# Fitting a helical minibinder to the protease Prp

A protein surface that mixes hydrocarbon, polar and charged groups poses a chemical problem: a binder has to cover the oily parts without depriving the polar ones of hydrogen-bond partners. The site considered here, on the ribosomal processing cysteine protease Prp from Erysipelotrichia, is such a surface. All structures and binding effects below are inferred by computation, and none is an experimental observation.

Target sequence: MIKVTCEVKNSQIASLEIKGHAQSAEPGQDLVCSAVSAVTFGGLNALRNTQQNLNVEVQEGYVLITRSGEVESADEVVLTTILTQLETIARDYPKYVKILQKGKLKQ

Starting minibinder, 94 residues: NNEDEEEATKIIINVIRNWVLRYLEGERLIKEGDKEEGEKIKKLAEKILKVLIKEFKDAEKAKRDAREIFKDAGESDEALEIALAFIDKYGPNN

The binder's helix 1 runs along the target from Asp30 and Leu31, past Ser34 and Ala38, to Phe41 and Asn45. Its helix 2 also reaches target Phe41, as well as the strand carrying Val58 and Gln59. Each variant makes one swap in the binder and is compared with the parent, the best design up to that point.

## The middle of helix 1

What happens on swapping Asn18 to Pro, where the backbone hydrogen-bonds to target Asn45?

Prediction: The modelled interface improves, and this variant becomes the parent. Pro18 only grazes Asn45, so the contacts do not explain the gain. Proline restricts the backbone and often bends a helix, which may suit the local fit.

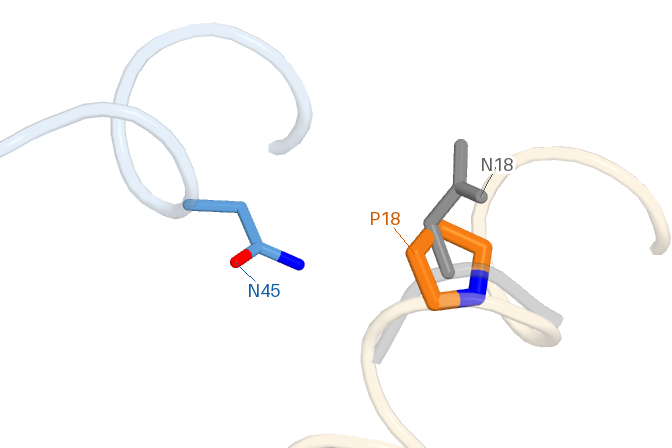
Asn18 to Pro beside target Asn45, with the old side chain gray, the new one orange and target residues blue, as in the other close-ups. These views use one predicted model apiece and draw its polar contacts as dashes; the text counts only contacts that most of the models share.

Ile12 rests against target Ser34. How does Ile12 to Leu fare?

Prediction: Computed binding is much weaker, and Ile12 stays. Leucine still meets Ser34 and has the same chemical formula, so shape is the likely issue. Isoleucine branches next to the backbone, while leucine carries its bulk farther out.

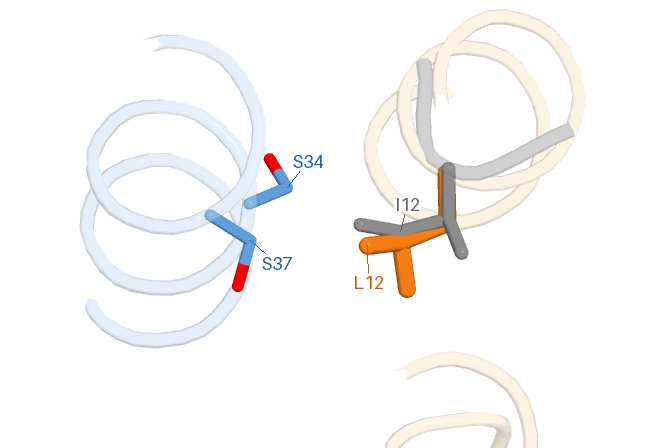
Ile12 to Leu with target Ser34 and Ser37.

## Helix 2 and the first half of helix 1

Binder Ile41, in helix 2, has no lasting contact with the target. What does Ile41 to Lys do?

Prediction: The swap is expected to hurt badly and is dropped. Lysine makes no lasting contact either, so any explanation is indirect. Isoleucine may support the binder's own packing in a way that a flexible, charged chain cannot.

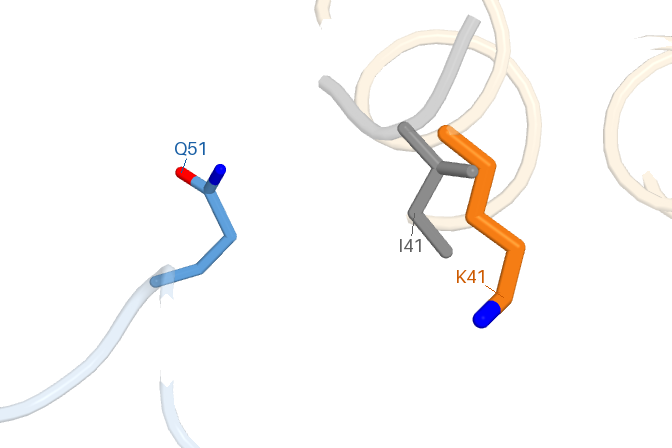
Ile41 to Lys with target Gln51.

What about Asp4 to Glu, lengthening an acid that lies against target Leu31?

Prediction: Modelled binding is essentially unchanged, and the parent keeps Asp4. Glutamate holds the Leu31 contact and hydrogen-bonds to the backbone of target Gly28. That bond brings no evident benefit, perhaps because water can serve equally well at the end of the interface.

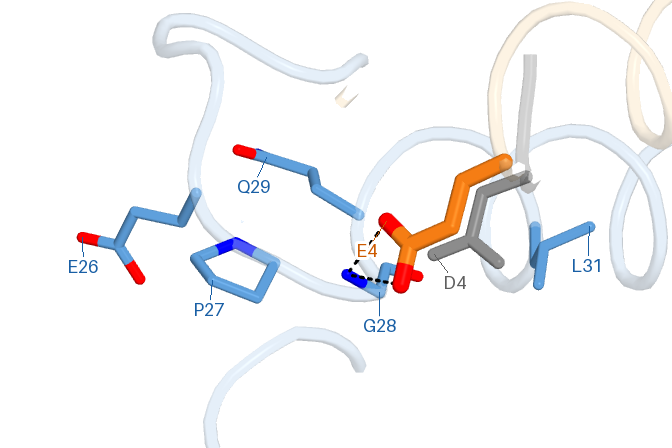
Asp4 to Glu with target Glu26, Pro27, Gly28, Gln29 and Leu31.

Val15 sits against target Ala38. What follows from Val15 to Asn?

Prediction: The modelled interface deteriorates sharply, so valine remains. The variant has no reliable placement on the target, and its contacts cannot be read. Alanine's methyl group offers an amide no hydrogen bond, so asparagine would probably shed water without compensation.

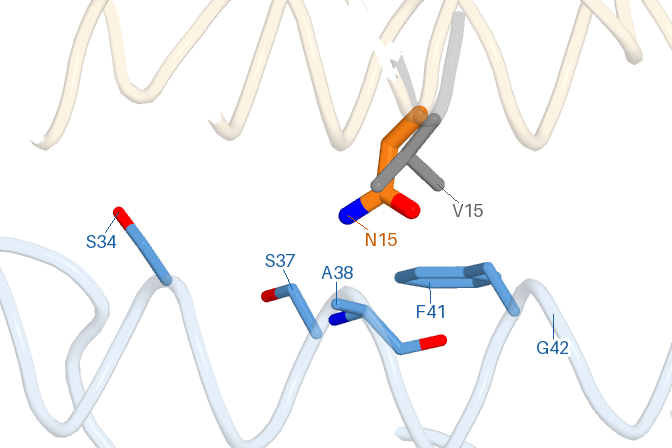
Val15 to Asn with target Ser34, Ser37, Ala38, Phe41 and Gly42.

Ile48 touches target Phe41 and Val58. What is the effect of Ile48 to Glu?

Prediction: Predicted binding is far weaker, and the swap is discarded. Here too the bound arrangement becomes uncertain. The likely cost is placing a carboxylate against an aromatic ring and a valine, neither of which can balance its charge.

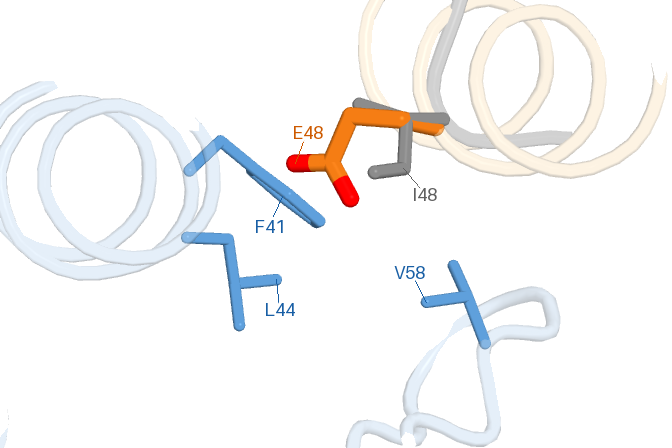
Ile48 to Glu, laid onto the parent's pose, with target Phe41, Leu44 and Val58.

Lys40 leans on target Gln51. What comes of trimming Lys40 to Ala?

Prediction: The modelled interface is about as good as before, and Lys40 is retained. Alanine scarcely reaches Gln51, which suggests that this contact with a target loop contributes little.

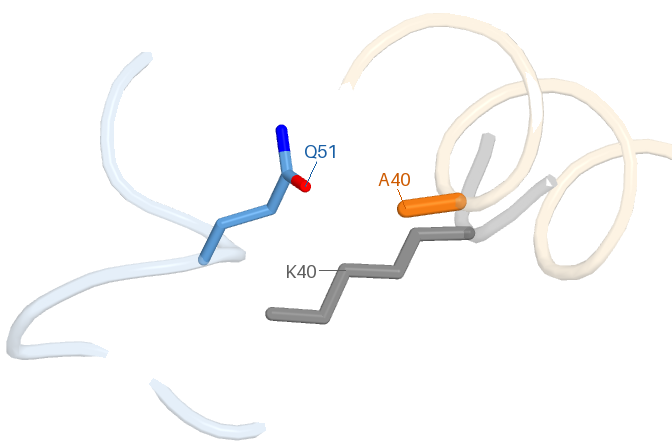
Lys40 to Ala with target Gln51.

How does Asp4 to Gln, a neutral amide in place of the acid beside target Leu31, compare?

Prediction: It is expected to hurt and is not kept. Glutamine touches Leu31 and bonds to the Gly28 backbone, just as glutamate does. Because the two are similar in size, the missing negative charge is the likely difference. An acid near the start of a helix can stabilize it, so the effect may lie within the binder.

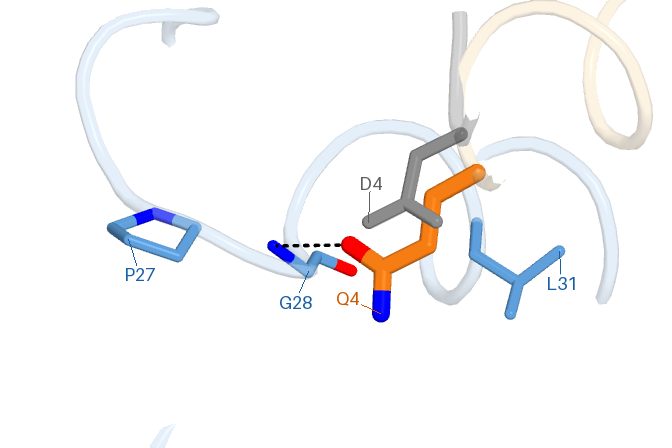
Asp4 to Gln with target Pro27, Gly28 and Leu31.

What if binder Ile41, which does not steadily touch the target, takes an aromatic ring, Ile41 to Tyr?

Prediction: The modelled interface deteriorates, leaving the parent as it is. Tyrosine finds no stable partner on the target, and binder Arg22 loses a hydrogen bond to target Asn45. The bulky ring may disturb how the binder's helices sit together.

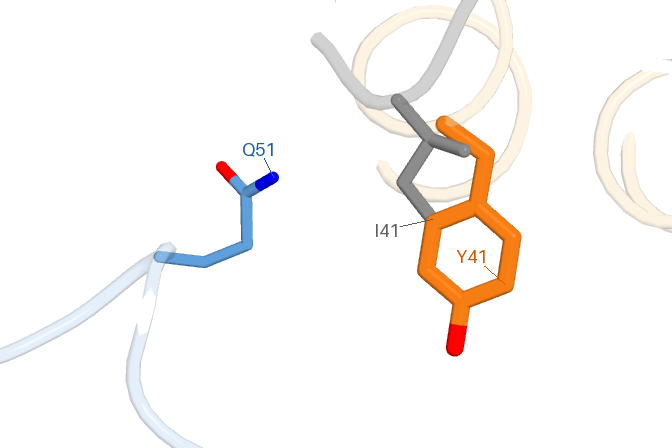
Ile41 to Tyr with target Gln51.

And Ile41 to Gln, a polar but uncharged swap at the same position away from direct contact?

Prediction: Computed binding is weaker, and isoleucine stays. Glutamine also makes no sustained target contact. With charged, aromatic and amide side chains all falling short, a compact aliphatic residue seems to suit the binder's own structure here.

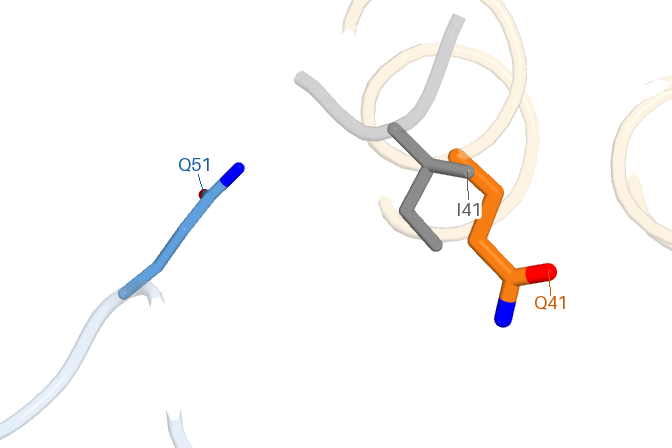
Ile41 to Gln with target Gln51.

## The target surface from Ser34 to Asn45

What does Ile12 to His do at the contact with target Ser34?

Prediction: Modelled binding is much weaker, and the variant is set aside. Histidine has no consistent target contact, and the interface rearranges around it. Binder Ala8 gains a backbone hydrogen bond to Ser34, and Val15 meets target Ser37. In helix 2, Ile48 leaves target Val58, Val51 leaves target Phe41, and Glu55 loses its bond to Ser37. As with leucine, a different shape at position 12 seems to spoil the fit.

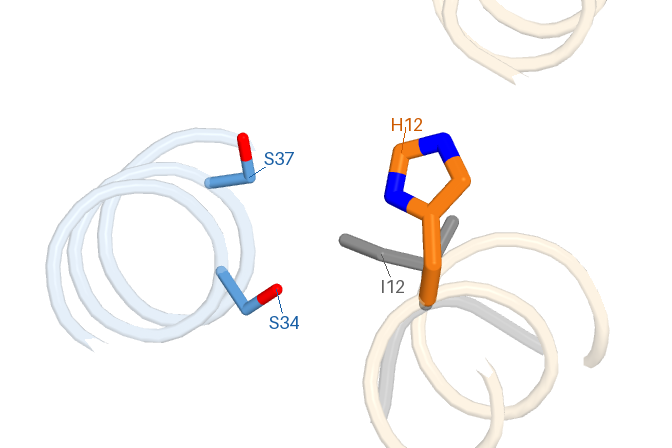
Ile12 to His with target Ser34 and Ser37.

Arg22 hydrogen-bonds to both the backbone and the side chain of target Asn45. What is the result of Arg22 to Gln?

Prediction: The swap is expected to hurt, so Arg22 remains. Glutamine only brushes Asn45. Since it removes hydrogen bonds, length and positive charge at once, this variant alone cannot show which matters.

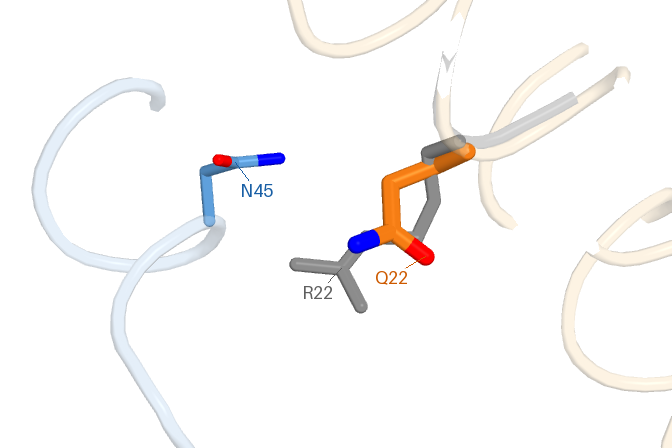
Arg22 to Gln with target Asn45.

Leu52 lies against the ring of target Phe41. How does Leu52 to Ala turn out?

Prediction: The modelled interface deteriorates greatly, and leucine is kept. Alanine hardly reaches Phe41. Removing most of the side chain probably leaves a gap beside the ring and gives up buried nonpolar surface.

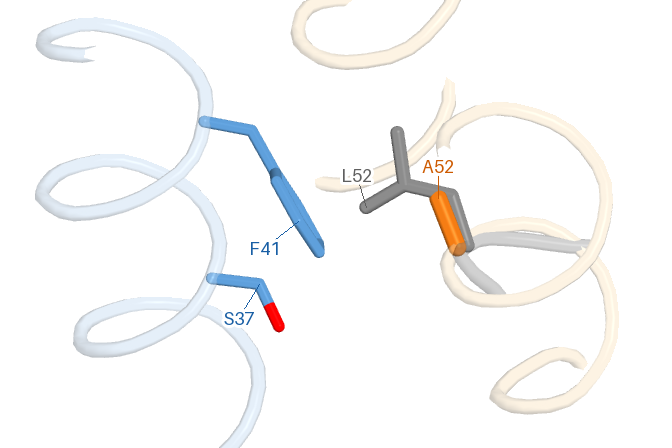
Leu52 to Ala with target Ser37 and Phe41.

What happens with Arg22 to Asn, a short amide replacing the hydrogen-bond partner of target Asn45?

Prediction: Predicted binding is weaker, and the parent stands. Asn22 does bond to Asn45, and binder Lys40 gains a hydrogen bond to target Gln52. Both amides fall short of arginine, with or without an Asn45 bond, which points toward charge or length as the useful feature.

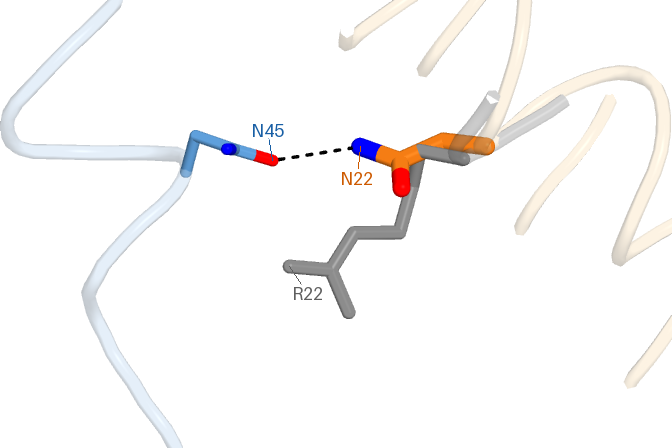
Arg22 to Asn with target Asn45.

## Helix 1, from target Leu31 to Asn45

Glu7 makes only glancing contact with target Leu31. What does Glu7 to Leu bring?

Prediction: The swap is expected to help, and it joins Pro18 in the new parent. Leu7 settles against Leu31, giving that hydrocarbon side chain a partner of its own kind. Removing an acid from a stretch that faces target Asp30 may also contribute.

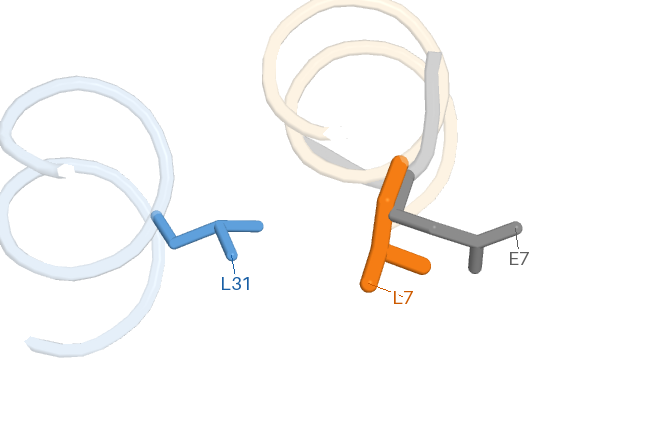
Glu7 to Leu with target Leu31.

How does Arg22 to Lys fare, where arginine hydrogen-bonds to target Asn45?

Prediction: Computed binding is stronger, and Lys22 is carried forward with Leu7 and Pro18. Lysine makes only slight contact with Asn45, and binder Lys40 moves off target Gln51, so the contacts do not account for the gain. Taken with the amide variants, the result suggests that a long, positive side chain matters more here than bonding to Asn45.

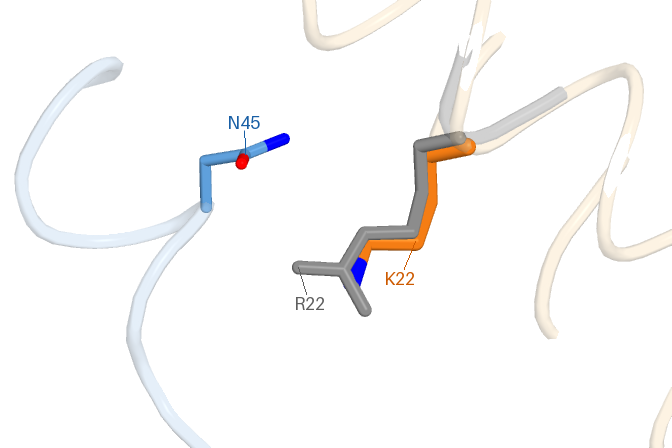
Arg22 to Lys with target Asn45.

With Leu7 and Lys22 in place, Asp4 still touches target Leu31. What does Asp4 to Glu do in this parent?

Prediction: Modelled binding stays about level, and Asp4 is retained. Glutamate again touches Leu31 and bonds to the backbone of target Gly28, while binder Lys40 gains a bond to target Gln52. The two acids appear interchangeable despite these added hydrogen bonds.

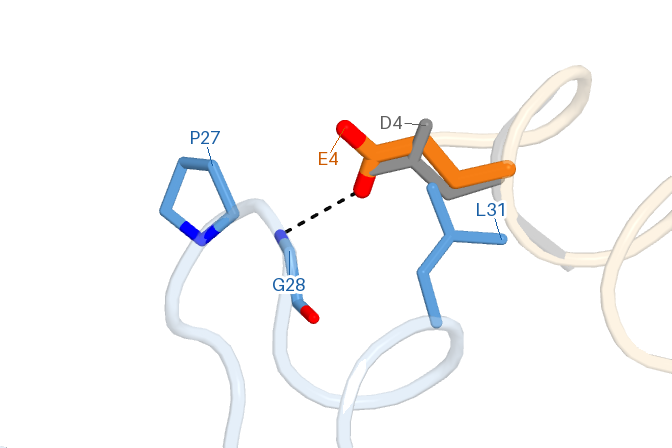
Asp4 to Glu with target Pro27, Gly28 and Leu31.

Ile12 likewise still meets target Ser34. What does Ile12 to Leu do now?

Prediction: The modelled interface deteriorates, though less severely than in the earlier parent, and Ile12 stays. Leucine keeps the Ser34 contact and binder Lys40 returns to target Gln51, but binder Val15 loses touch with target Phe41. The altered branching may shift helix 1 enough to loosen the next turn.

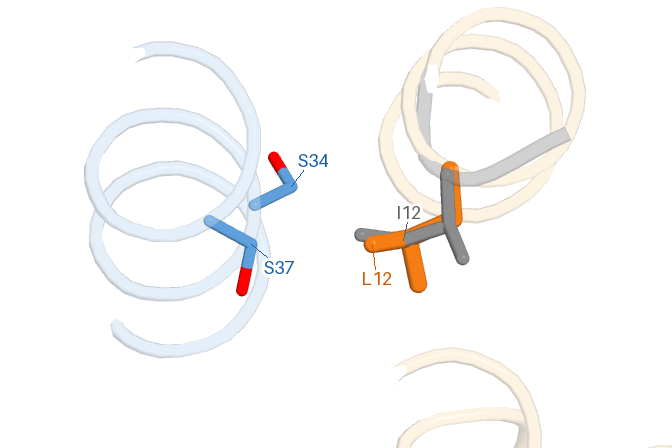
Ile12 to Leu with target Ser34 and Ser37.

Arg17 has no persistent contact with the target. What is the effect of Arg17 to Ala?

Prediction: Predicted binding is much the same, and the swap is not adopted. Alanine also stays clear of the target. Unlike binder Ile41, this side chain seems to have little indirect role.

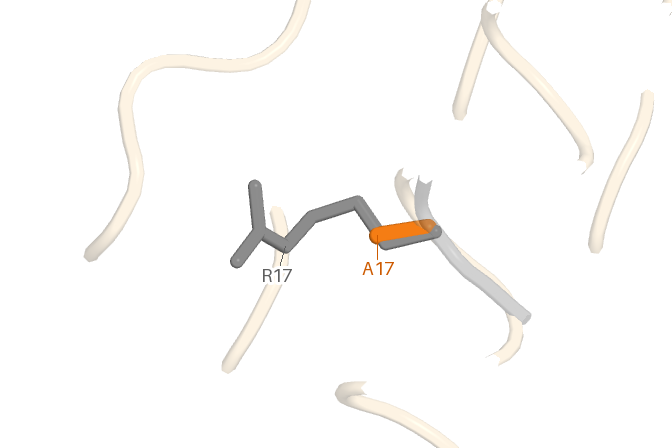
Arg17 to Ala, with no target residue close enough to be drawn.

## The whole interface

The best design overall carries Glu7 to Leu, Asn18 to Pro and Arg22 to Lys. Its predicted binding is far stronger than that of the starting design, and its interface is modelled with confidence.

Final sequence: NNEDEELATKIIINVIRPWVLKYLEGERLIKEGDKEEGEKIKKLAEKILKVLIKEFKDAEKAKRDAREIFKDAGESDEALEIALAFIDKYGPNN

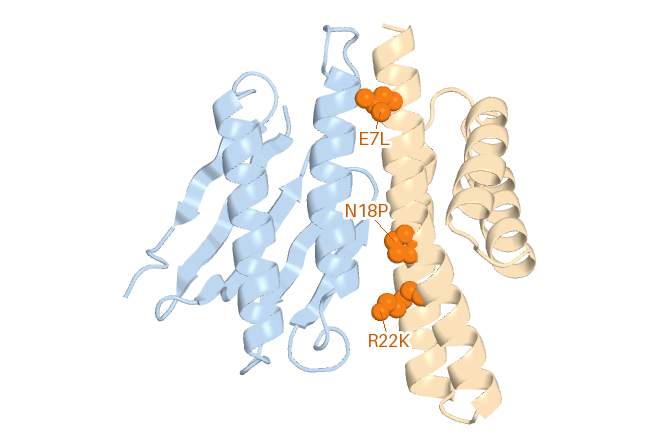
The final complex, with the target pale blue, the binder pale orange and the side chains that differ from the start as orange spheres.

## What this target wants from a binder

The predictions favor a closely fitted nonpolar face around target Phe41. Binder Val15 meets Ala38 and Phe41, Ile48 meets Phe41 and Val58, and Leu52 covers more of the ring. Against target Ser34, isoleucine is preferred at position 12, and Leu7 extends the hydrocarbon contact to target Leu31.

Other contacts in the final model are untested by swaps. Binder Ala8 touches target Asp30, Ile11 touches Ser34, and Val51 touches Phe41 and Gln59. Binder Trp19 bonds to the Phe41 backbone and lies against Leu44 and Asn45. Binder Glu55 bonds to target Ser37, and Lys57 forms a salt bridge with Asp30, although Glu5 remains close to that like charge.

Toward the edges, the predictions favor an acid at binder position 4, lysine at 22 and proline at 18, whose backbone bonds to target Asn45 in the final model. They also favor isoleucine at binder position 41, probably for internal support, while positions 17 and 40 each tolerate alanine.

The changes they disfavor are polar or charged groups in the nonpolar face, a shortened side chain at 52, a different shape at 12, and neutral amides at 4 or 22. An added hydrogen bond is not in itself a sign of stronger predicted binding at this site.